A surface crowded with carboxylates poses an awkward problem for a binder. Acidic side chains offer many partners for salt bridges, but they are well solvated, and any contact must repay the cost of displacing their water. The site considered here, on a putative beta-lactamase-inhibitor-like PepSY-like domain-containing protein from Cytophagales, is such a surface, with glutamates arrayed along its strands.

The target sequence is: MKTILVALAMVLAISQGNAQKISTKDVPVNIKSSLEKNYAVRDVDWSKEGANYEASFEQKGTEISVVLDGTGSILEIEREIKKSELPSAIHDLLKKDYVAFEIEETAKIESKGEITYEVEVEKGKQNFDLIFDVNGKLLKKLSKEDEEKE

The starting design, a helical minibinder of 73 residues, is: MDPLVRFILSELNILNAIIRKLRRAYKMAVKSGDKDEAARLWAIIKFFRAIRRGLTAFGAKYDPDFEEYLDAQ

Predicted complex (target, then binder):
Amino acid sequence: MKTILVALAMVLAISQGNAQKISTKDVPVNIKSSLEKNYAVRDVDWSKEGANYEASFEQKGTEISVVLDGTGSILEIEREIKKSELPSAIHDLLKKDYVAFEIEETAKIESKGEITYEVEVEKGKQNFDLIFDVNGKLLKKLSKEDEEKE
Amino acid sequence: MDPLVRFILSELNILNAIIRKLRRAYKMAVKSGDKDEAARLWAIIKFFRAIRRGLTAFGAKYDPDFEEYLDAQ
Repeated sequence: MKTILVALAMVLAISQGNAQKISTKDVPVNIKSSLEKNYAVRDVDWSKEGANYEASFEQKGTEISVVLDGTGSILEIEREIKKSELPSAIHDLLKKDYVAFEIEETAKIESKGEITYEVEVEKGKQNFDLIFDVNGKLLKKLSKEDEEKE
Repeated sequence: MDPLVRFILSELNILNAIIRKLRRAYKMAVKSGDKDEAARLWAIIKFFRAIRRGLTAFGAKYDPDFEEYLDAQ
């Protein structure tokens, strides 16, 4: 008898919705300056979640999201990627464990020196957001139900 | 490159950008607990994904190298 603890799912259940869209005027100057140091940006969509700010923008046809803390330090970068850019270990896992699912979205996440990949997969009404490490280990799984009667 | 293929690739780039922004708004609605907005955004995302799938399938049928062109962008 093997008991394997799935502690990873616990983090996903804690999410309390506190993110809200904010005007660029309401973003502190130090945070805007920090973003501009790293990216040549236009038309940035800002949101705030707790003490953190999130910038979403497009650069050279690629969607990028950056999370900054209140000091302007970059905590996370999420960049849209092509399916072919996923490590083969992730493709292998998806073929094995998510038979007949289609890959709908893929992104590369860089956070505090760690690289992870977000992959959205869908089969009929089943939809999951999956986060993997570079070796294909599943770190997080979020389920979506898009089925509504009526 | 065939001008039709170039046009389809351009349209797919626009669709991808639209879907990405919709997904961002959807994630925000979920995080904020706005279930009605999240459900509405999800329906819109599914609509645009269906268009993306159809256009991609058309491009792939039209030109055997279409998927390679998608990856090269």

Initially, the binder's first helix sets R20, K21, R23, K27 and K31 against the target's glutamates, while its second directs R49, R52 and R53 toward the area around target E104. Each trial applies one or more swaps to the parent, the best design up to that point. All structures and effects on binding are computed predictions, and none has been confirmed by experiment.

## Trial 1: K31N+S32W

As a result of K31N+S32W, predicted affinity is neither gained nor lost. Binder position 31, on the first helix, gives up its salt bridge to target E49 and forms a backbone hydrogen bond with A19. The tryptophan, much larger than the serine it replaces, rests against target Q20 and K21 and hydrogen-bonds to S47 as the binder repositions. These changes may offset one another, and the starting design remains the parent.

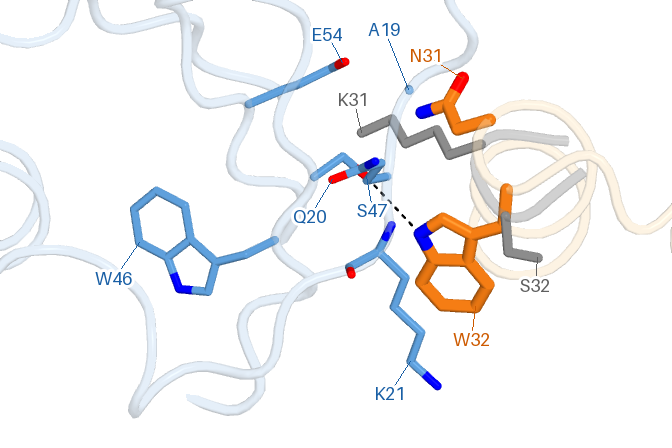
K31N+S32W near target A19, Q20, K21 and S47, with the old binder overlaid on the new pose, old side chains in gray, new ones in orange and target residues in blue. Dashes in these pictures mark polar contacts in a single prediction; only those that persist from model to model count as bonds in the text.

## Trial 2: A72K

With A72K, modelled engagement of the target is comparable to the parent's. This third-helix position only grazes target K82 as either alanine or lysine, so the added charge finds no partner. The binder moves and its Y26 gains a hydrogen bond to target E147, but the swap is not kept.

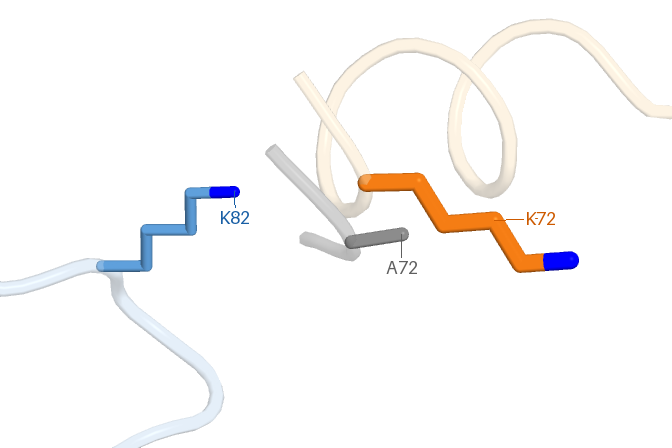
A72K beside target K82.

## Trial 3: R49E

Introducing R49E leaves the binder's predicted affinity about where it was. This is surprising, since a second-helix arginine bridging target E104, E105, E120 and E122 becomes a carboxylate close to those same acids. Compensation is a plausible explanation: in the adjusted pose, binder K46 pairs with E120 and E122, and binder R23 with E105. The parent is retained.

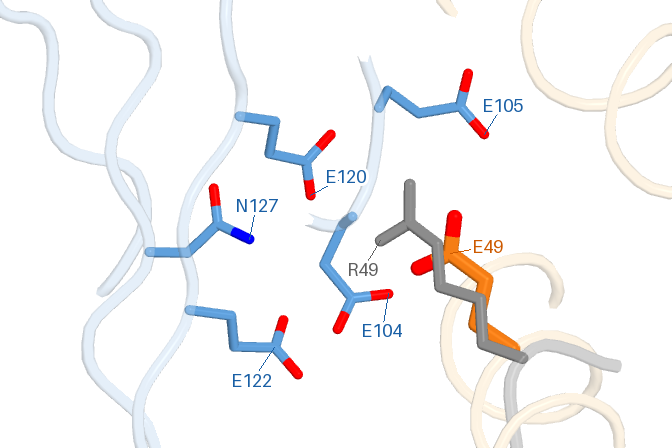
R49E among target E104, E105, E120 and E122.

## Trial 4: I19K+R49H

The computed effect of I19K+R49H on binding is neutral. Histidine at binder position 49 loses the arginine's salt bridges, though it touches target E104 and hydrogen-bonds to E122. From the first helix, K19 now pairs with target E104 and E105, where isoleucine had hardly reached the surface. Positive charge may simply be arriving from another direction, and neither swap is carried forward.

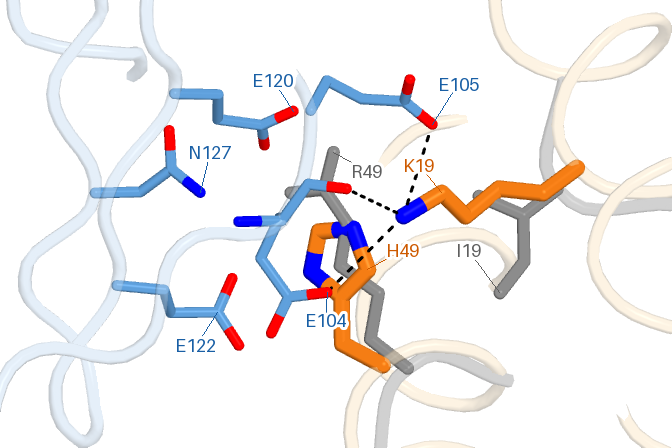
I19K+R49H near target E104, E105 and E122, with the old binder overlaid on the new pose.

## Trial 5: R24Q+R53H

Should R24Q+R53H be made, recognition of the target is expected to continue essentially unaltered. Binder R24, on the first helix, makes only marginal contact in this parent, as does the glutamine. On the second helix, H53 replaces a salt bridge to target E104 with a hydrogen bond to the same residue. Little appears to be surrendered at either position, and the parent stands.

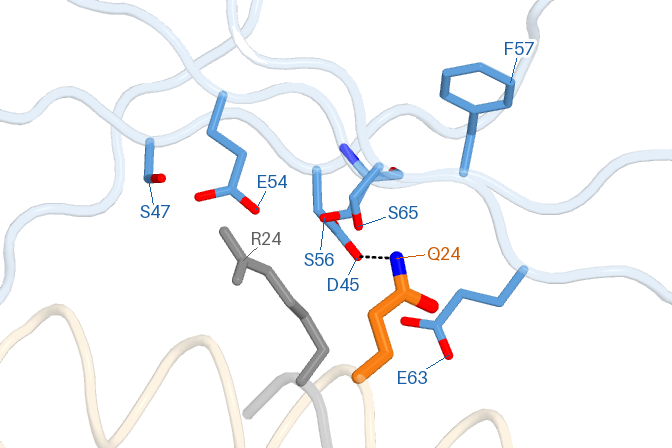
R24Q facing target D45, S56 and E63.

## Trial 6: R20F

What the R20F variant does to predicted binding is improve it. The first-helix arginine lay against target E63 and E80 without forming a salt bridge. Phenylalanine keeps those neighbors and also covers I64, S65 and E78, suggesting that a broad nonpolar ring suits this stretch of strand, where it can lie on the carbon portions of polar side chains. The binder also resettles, bringing its E11 and I14 against T3 and V6 of the target's N-terminal helix. This variant becomes the parent.

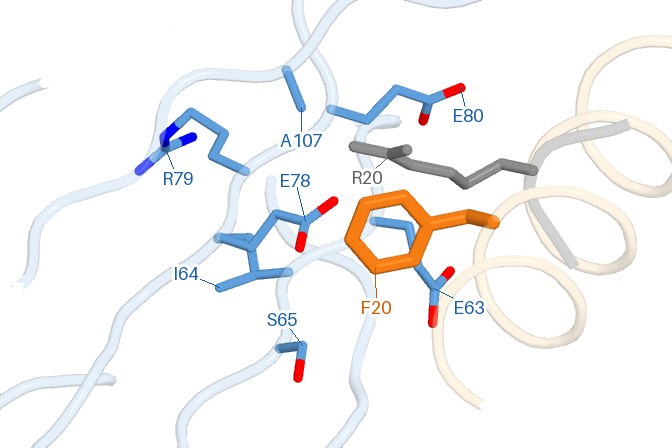
R20F over target E63, I64, S65, E78 and E80.

## Trial 7: K31R+W42N

As a result of K31R+W42N, predicted affinity is gained. Binder K31 has no consistent partner in the current parent, whereas arginine forms a salt bridge with target E49. On the second helix, the tryptophan that lay against target N127 and K144 gives way to an asparagine that just brushes K144. The gain could come from the new ion pair, from removing bulk beside polar residues, or from both. The two swaps enter the parent together.

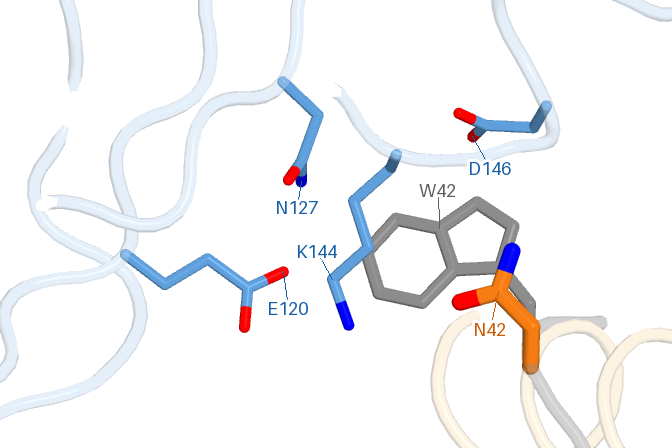
W42N near target N127 and K144.

## Trial 8: L22F

Target engagement with L22F is computed to match that of the parent. This first-helix residue faces the target's N-terminal helix, where leucine touches Q16 and phenylalanine touches A13 instead. Binder K46 and R49 each gain a salt bridge to target E122, yet no net benefit emerges, and L22 stays.

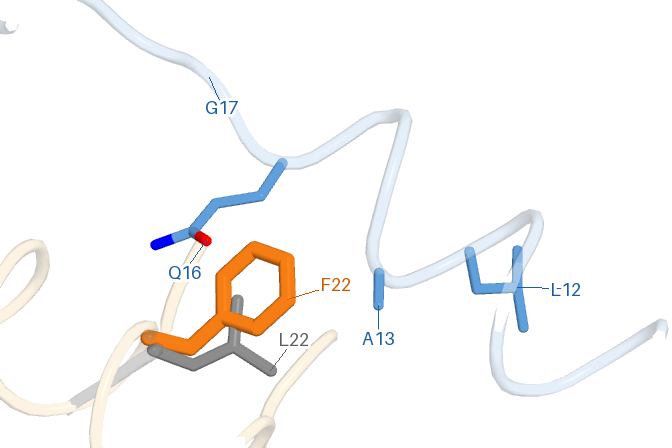
L22F beside target A13 and Q16.

## Trial 9: R23K+M28L

Introducing R23K+M28L lowers the binder's predicted affinity. Binder R23, on the first helix, bridges target E118, E120 and D129, but lysine retains only the bridge to E120. Further along that helix, L28 touches target Q20 and E49 just as methionine did. The contacts point toward position 23, where a compact ammonium group may span less than a guanidinium, although this pair alone cannot establish the cause. Both swaps are discarded.

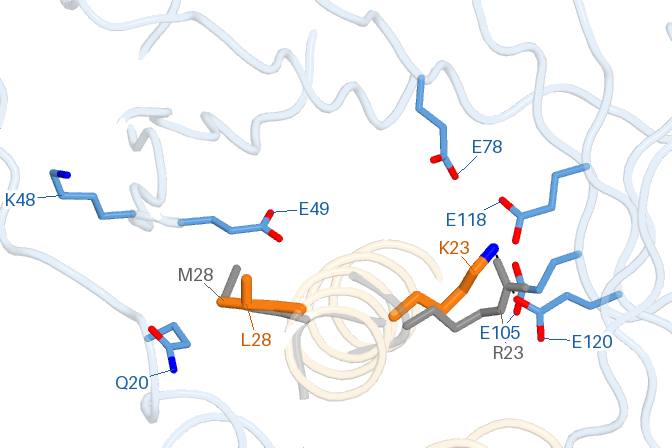
R23K+M28L with target E118, E120, Q20 and E49.

## Trial 10: R23Y

The modelled effect of R23Y on binding is strongly detrimental. Tyrosine lies against target E120 and hydrogen-bonds to D129, but all of the arginine's salt bridges disappear. Nearby, binder F20 loses contact with target I64 and S65. A neutral ring seems a poor substitute for a cation among these converging carboxylates, and the parent keeps R23.

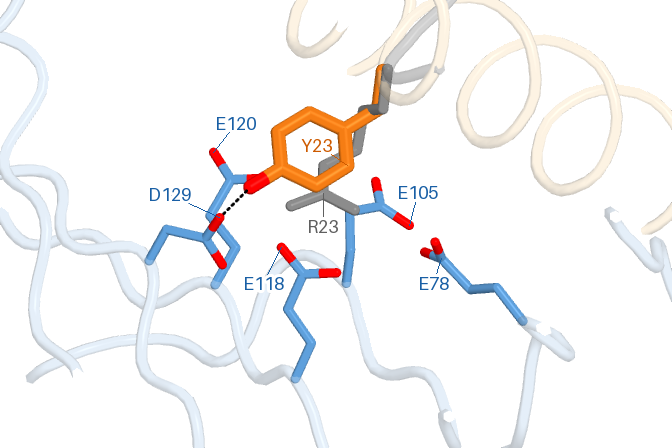
R23Y among target E105, E118, E120 and D129.

## Trial 11: F20K

Should F20K be made, recognition of the target is predicted to deteriorate. Lysine forms salt bridges with target E58 and E80 and a hydrogen bond to the backbone of G61, but abandons the surface that phenylalanine covered. The binder shifts, and its R23 loses the bridge to target E118 while gaining one to E105. New ion pairs apparently do not repay the lost packing, so F20 is retained.

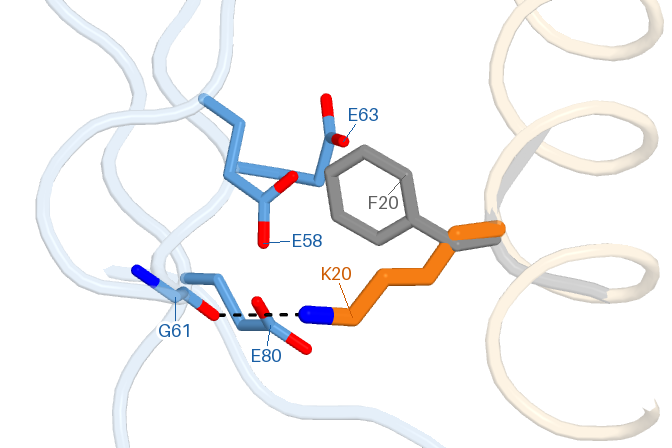
F20K near target E58, G61, E63 and E80, with the old binder overlaid on the new pose.

## Trial 12: R23Y+R49N

What the R23Y+R49N variant does to computed binding is reduce it sharply. Binder Y23 makes extensive contact with target E105, E118, E120 and D129, and N49 hydrogen-bonds to E120, but neither can form the salt bridges of the arginine it replaces. Since R23Y alone already causes a large loss, no separate cost can be assigned to R49N. The parent is unchanged.

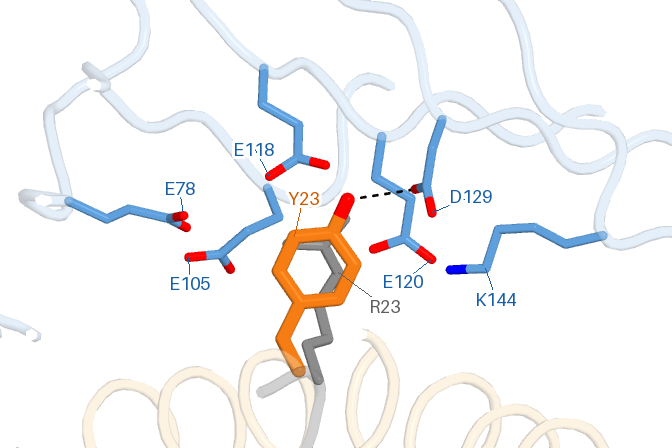
R23Y with target E105, E118, E120 and D129.

## Trial 13: M28Q

As a result of M28Q, the binder is predicted neither to gain nor to lose affinity. Methionine rests against target Q20 and E49, while glutamine stays beside E49 and adds hydrogen bonds to S47 and E54. Those bonds may do little more than replace bonds to water, and the swap is not adopted.

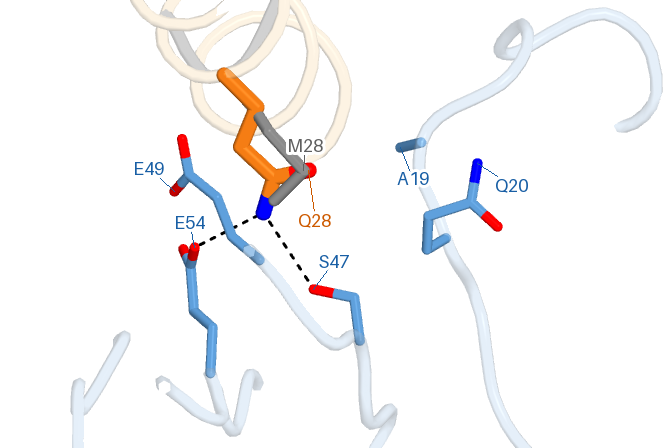
M28Q near target Q20, S47, E49 and E54.

## Trial 14: M28L

Modelled engagement with M28L is on a par with the parent's. Leucine keeps the contact with target E49 and loses that with Q20, while binder F7 comes to touch target M1. Position 28 thus appears tolerant, and methionine stays. The result also implicates R23K as the likely source of the loss in trial 9.

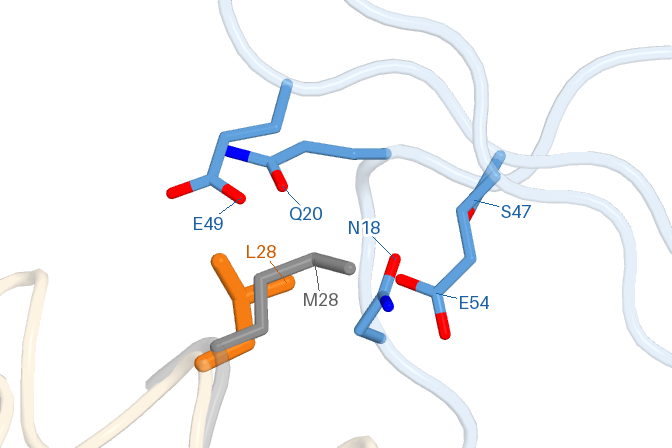
M28L near target Q20 and E49.

## Trial 15: A17V+F20A

Introducing A17V+F20A weakens the predicted interaction. Of the target surface under binder F20, alanine reaches only E63. About a helical turn away, V17 makes only glancing contact with target E58 and E63, despite being larger than the alanine that sat against E63. Removing the ring is the likelier cause, though the swaps are not separated, and neither is kept.

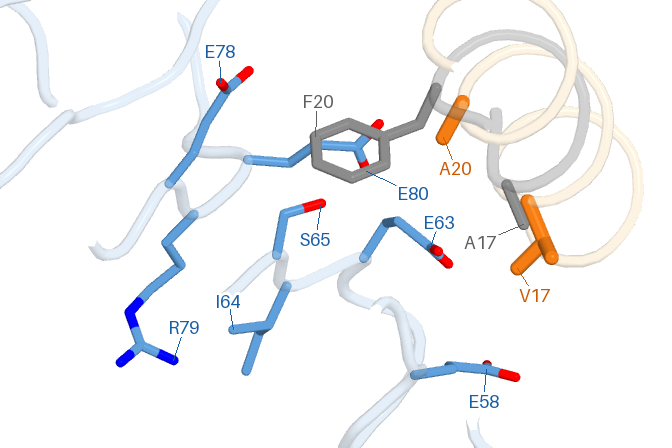
A17V+F20A facing target E58, E63, I64, S65, E78 and E80.

## Trial 16: K46R

The predicted effect of K46R on binding is favorable. The second-helix lysine has no stable partner in the parent. Arginine forms a salt bridge with target E122, lies along K125 and N127, and hydrogen-bonds to the backbone of G124 and K125. Because the charge is unchanged, the gain plausibly reflects the guanidinium's reach and its ability to donate hydrogen bonds in several directions. As the pose adjusts, binder R23 exchanges target D129 for E78, and binder R31 gains a bridge to E54. This variant becomes the parent.

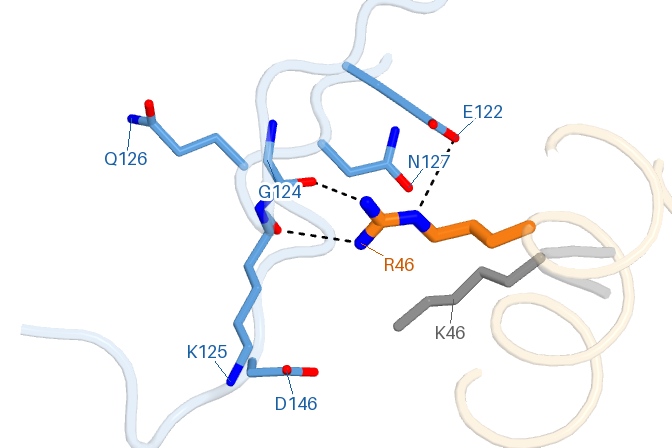
K46R beside target E122, G124, K125 and N127.

## Trial 17: F7Y+A25V

Should F7Y+A25V be made, recognition is expected to remain much the same. Both positions are on the binder's first helix. Y7 loses the phenylalanine's contact with target M1, and V25 skims target S15 much as alanine skimmed G17. Binder E11 also loses its hydrogen bond to target T3, suggesting that these contacts near the target's N-terminus contribute little. The parent is retained.

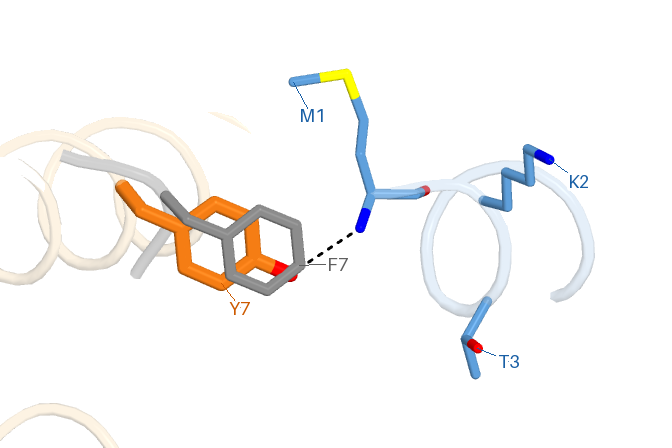
F7Y near target M1, K2 and T3.

## Trial 18: F20H

What the F20H variant does to predicted binding is reduce it greatly. Histidine hydrogen-bonds to target E80 but gives up the phenylalanine's contacts with E63, I64 and S65. The binder is displaced, breaking the salt bridges from its K21 to target D45 and from its R23 to target E78. An aromatic ring alone is evidently insufficient, and the size and nonpolar character of phenylalanine probably both matter. The swap is rejected.

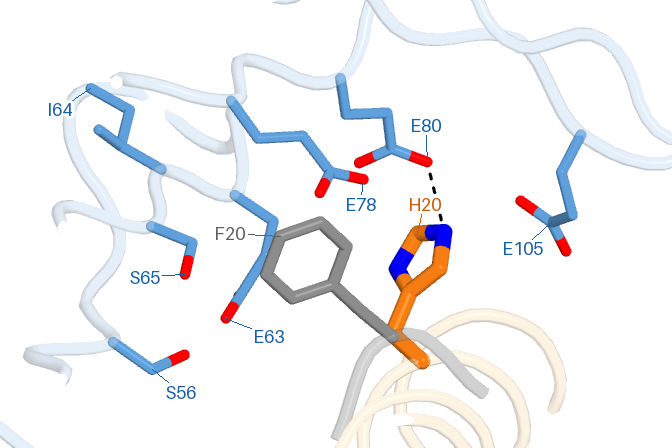
F20H near target E63, I64, S65 and E80.

## What the target asks of a binder

The best design is the variant from trial 16, which carries R20F+K31R+W42N+K46R. Its interface is predicted with confidence, and its computed binding is far better than that of the starting design.

Its sequence is: MDPLVRFILSELNILNAIIFKLRRAYKMAVRSGDKDEAARLNAIIRFFRAIRRGLTAFGAKYDPDFEEYLDAQ

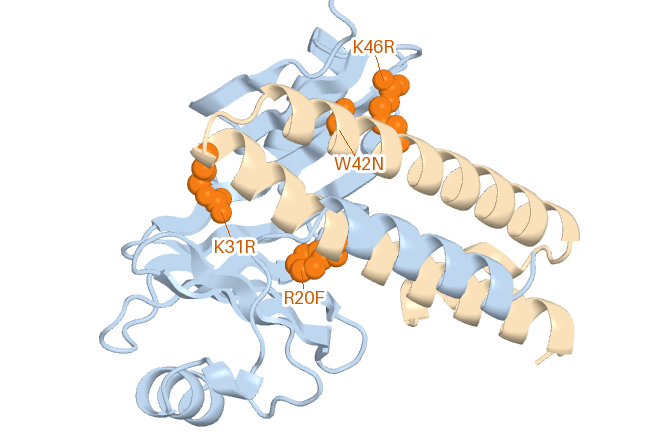
The final complex, with the target in pale blue, the binder in pale orange and the side chains that differ from the start as orange spheres.

The predictions favor a cationic binding face with a well-placed nonpolar ring, and binder positions 20, 23 and 46 have the clearest support. Position 20 prefers phenylalanine, lying across target E63, I64 and S65. Position 23 prefers arginine, which in the final model bridges target E78, E118 and E120. Position 46 prefers arginine to lysine, engaging target E122 and the adjacent loop backbone. Binder R31, paired with target E49 and E54, and N42, hydrogen-bonded to target N127 and K144, are favored as a combination.

Binder K21, R24, K27, R49, R52 and R53 supply further salt bridges, although swaps at 24, 49 and 53 are tolerated in the starting design, and 21, 27 and 52 are untested. Positions 22, 28 and 72 accept the alternatives tried without predicted benefit. The predictions argue against a charged, polar or probably very small residue at position 20, and against tyrosine or probably even lysine at position 23. Nor do they reward extra salt bridges or hydrogen bonds that come at the expense of the packing of F20 or the charge network of R23.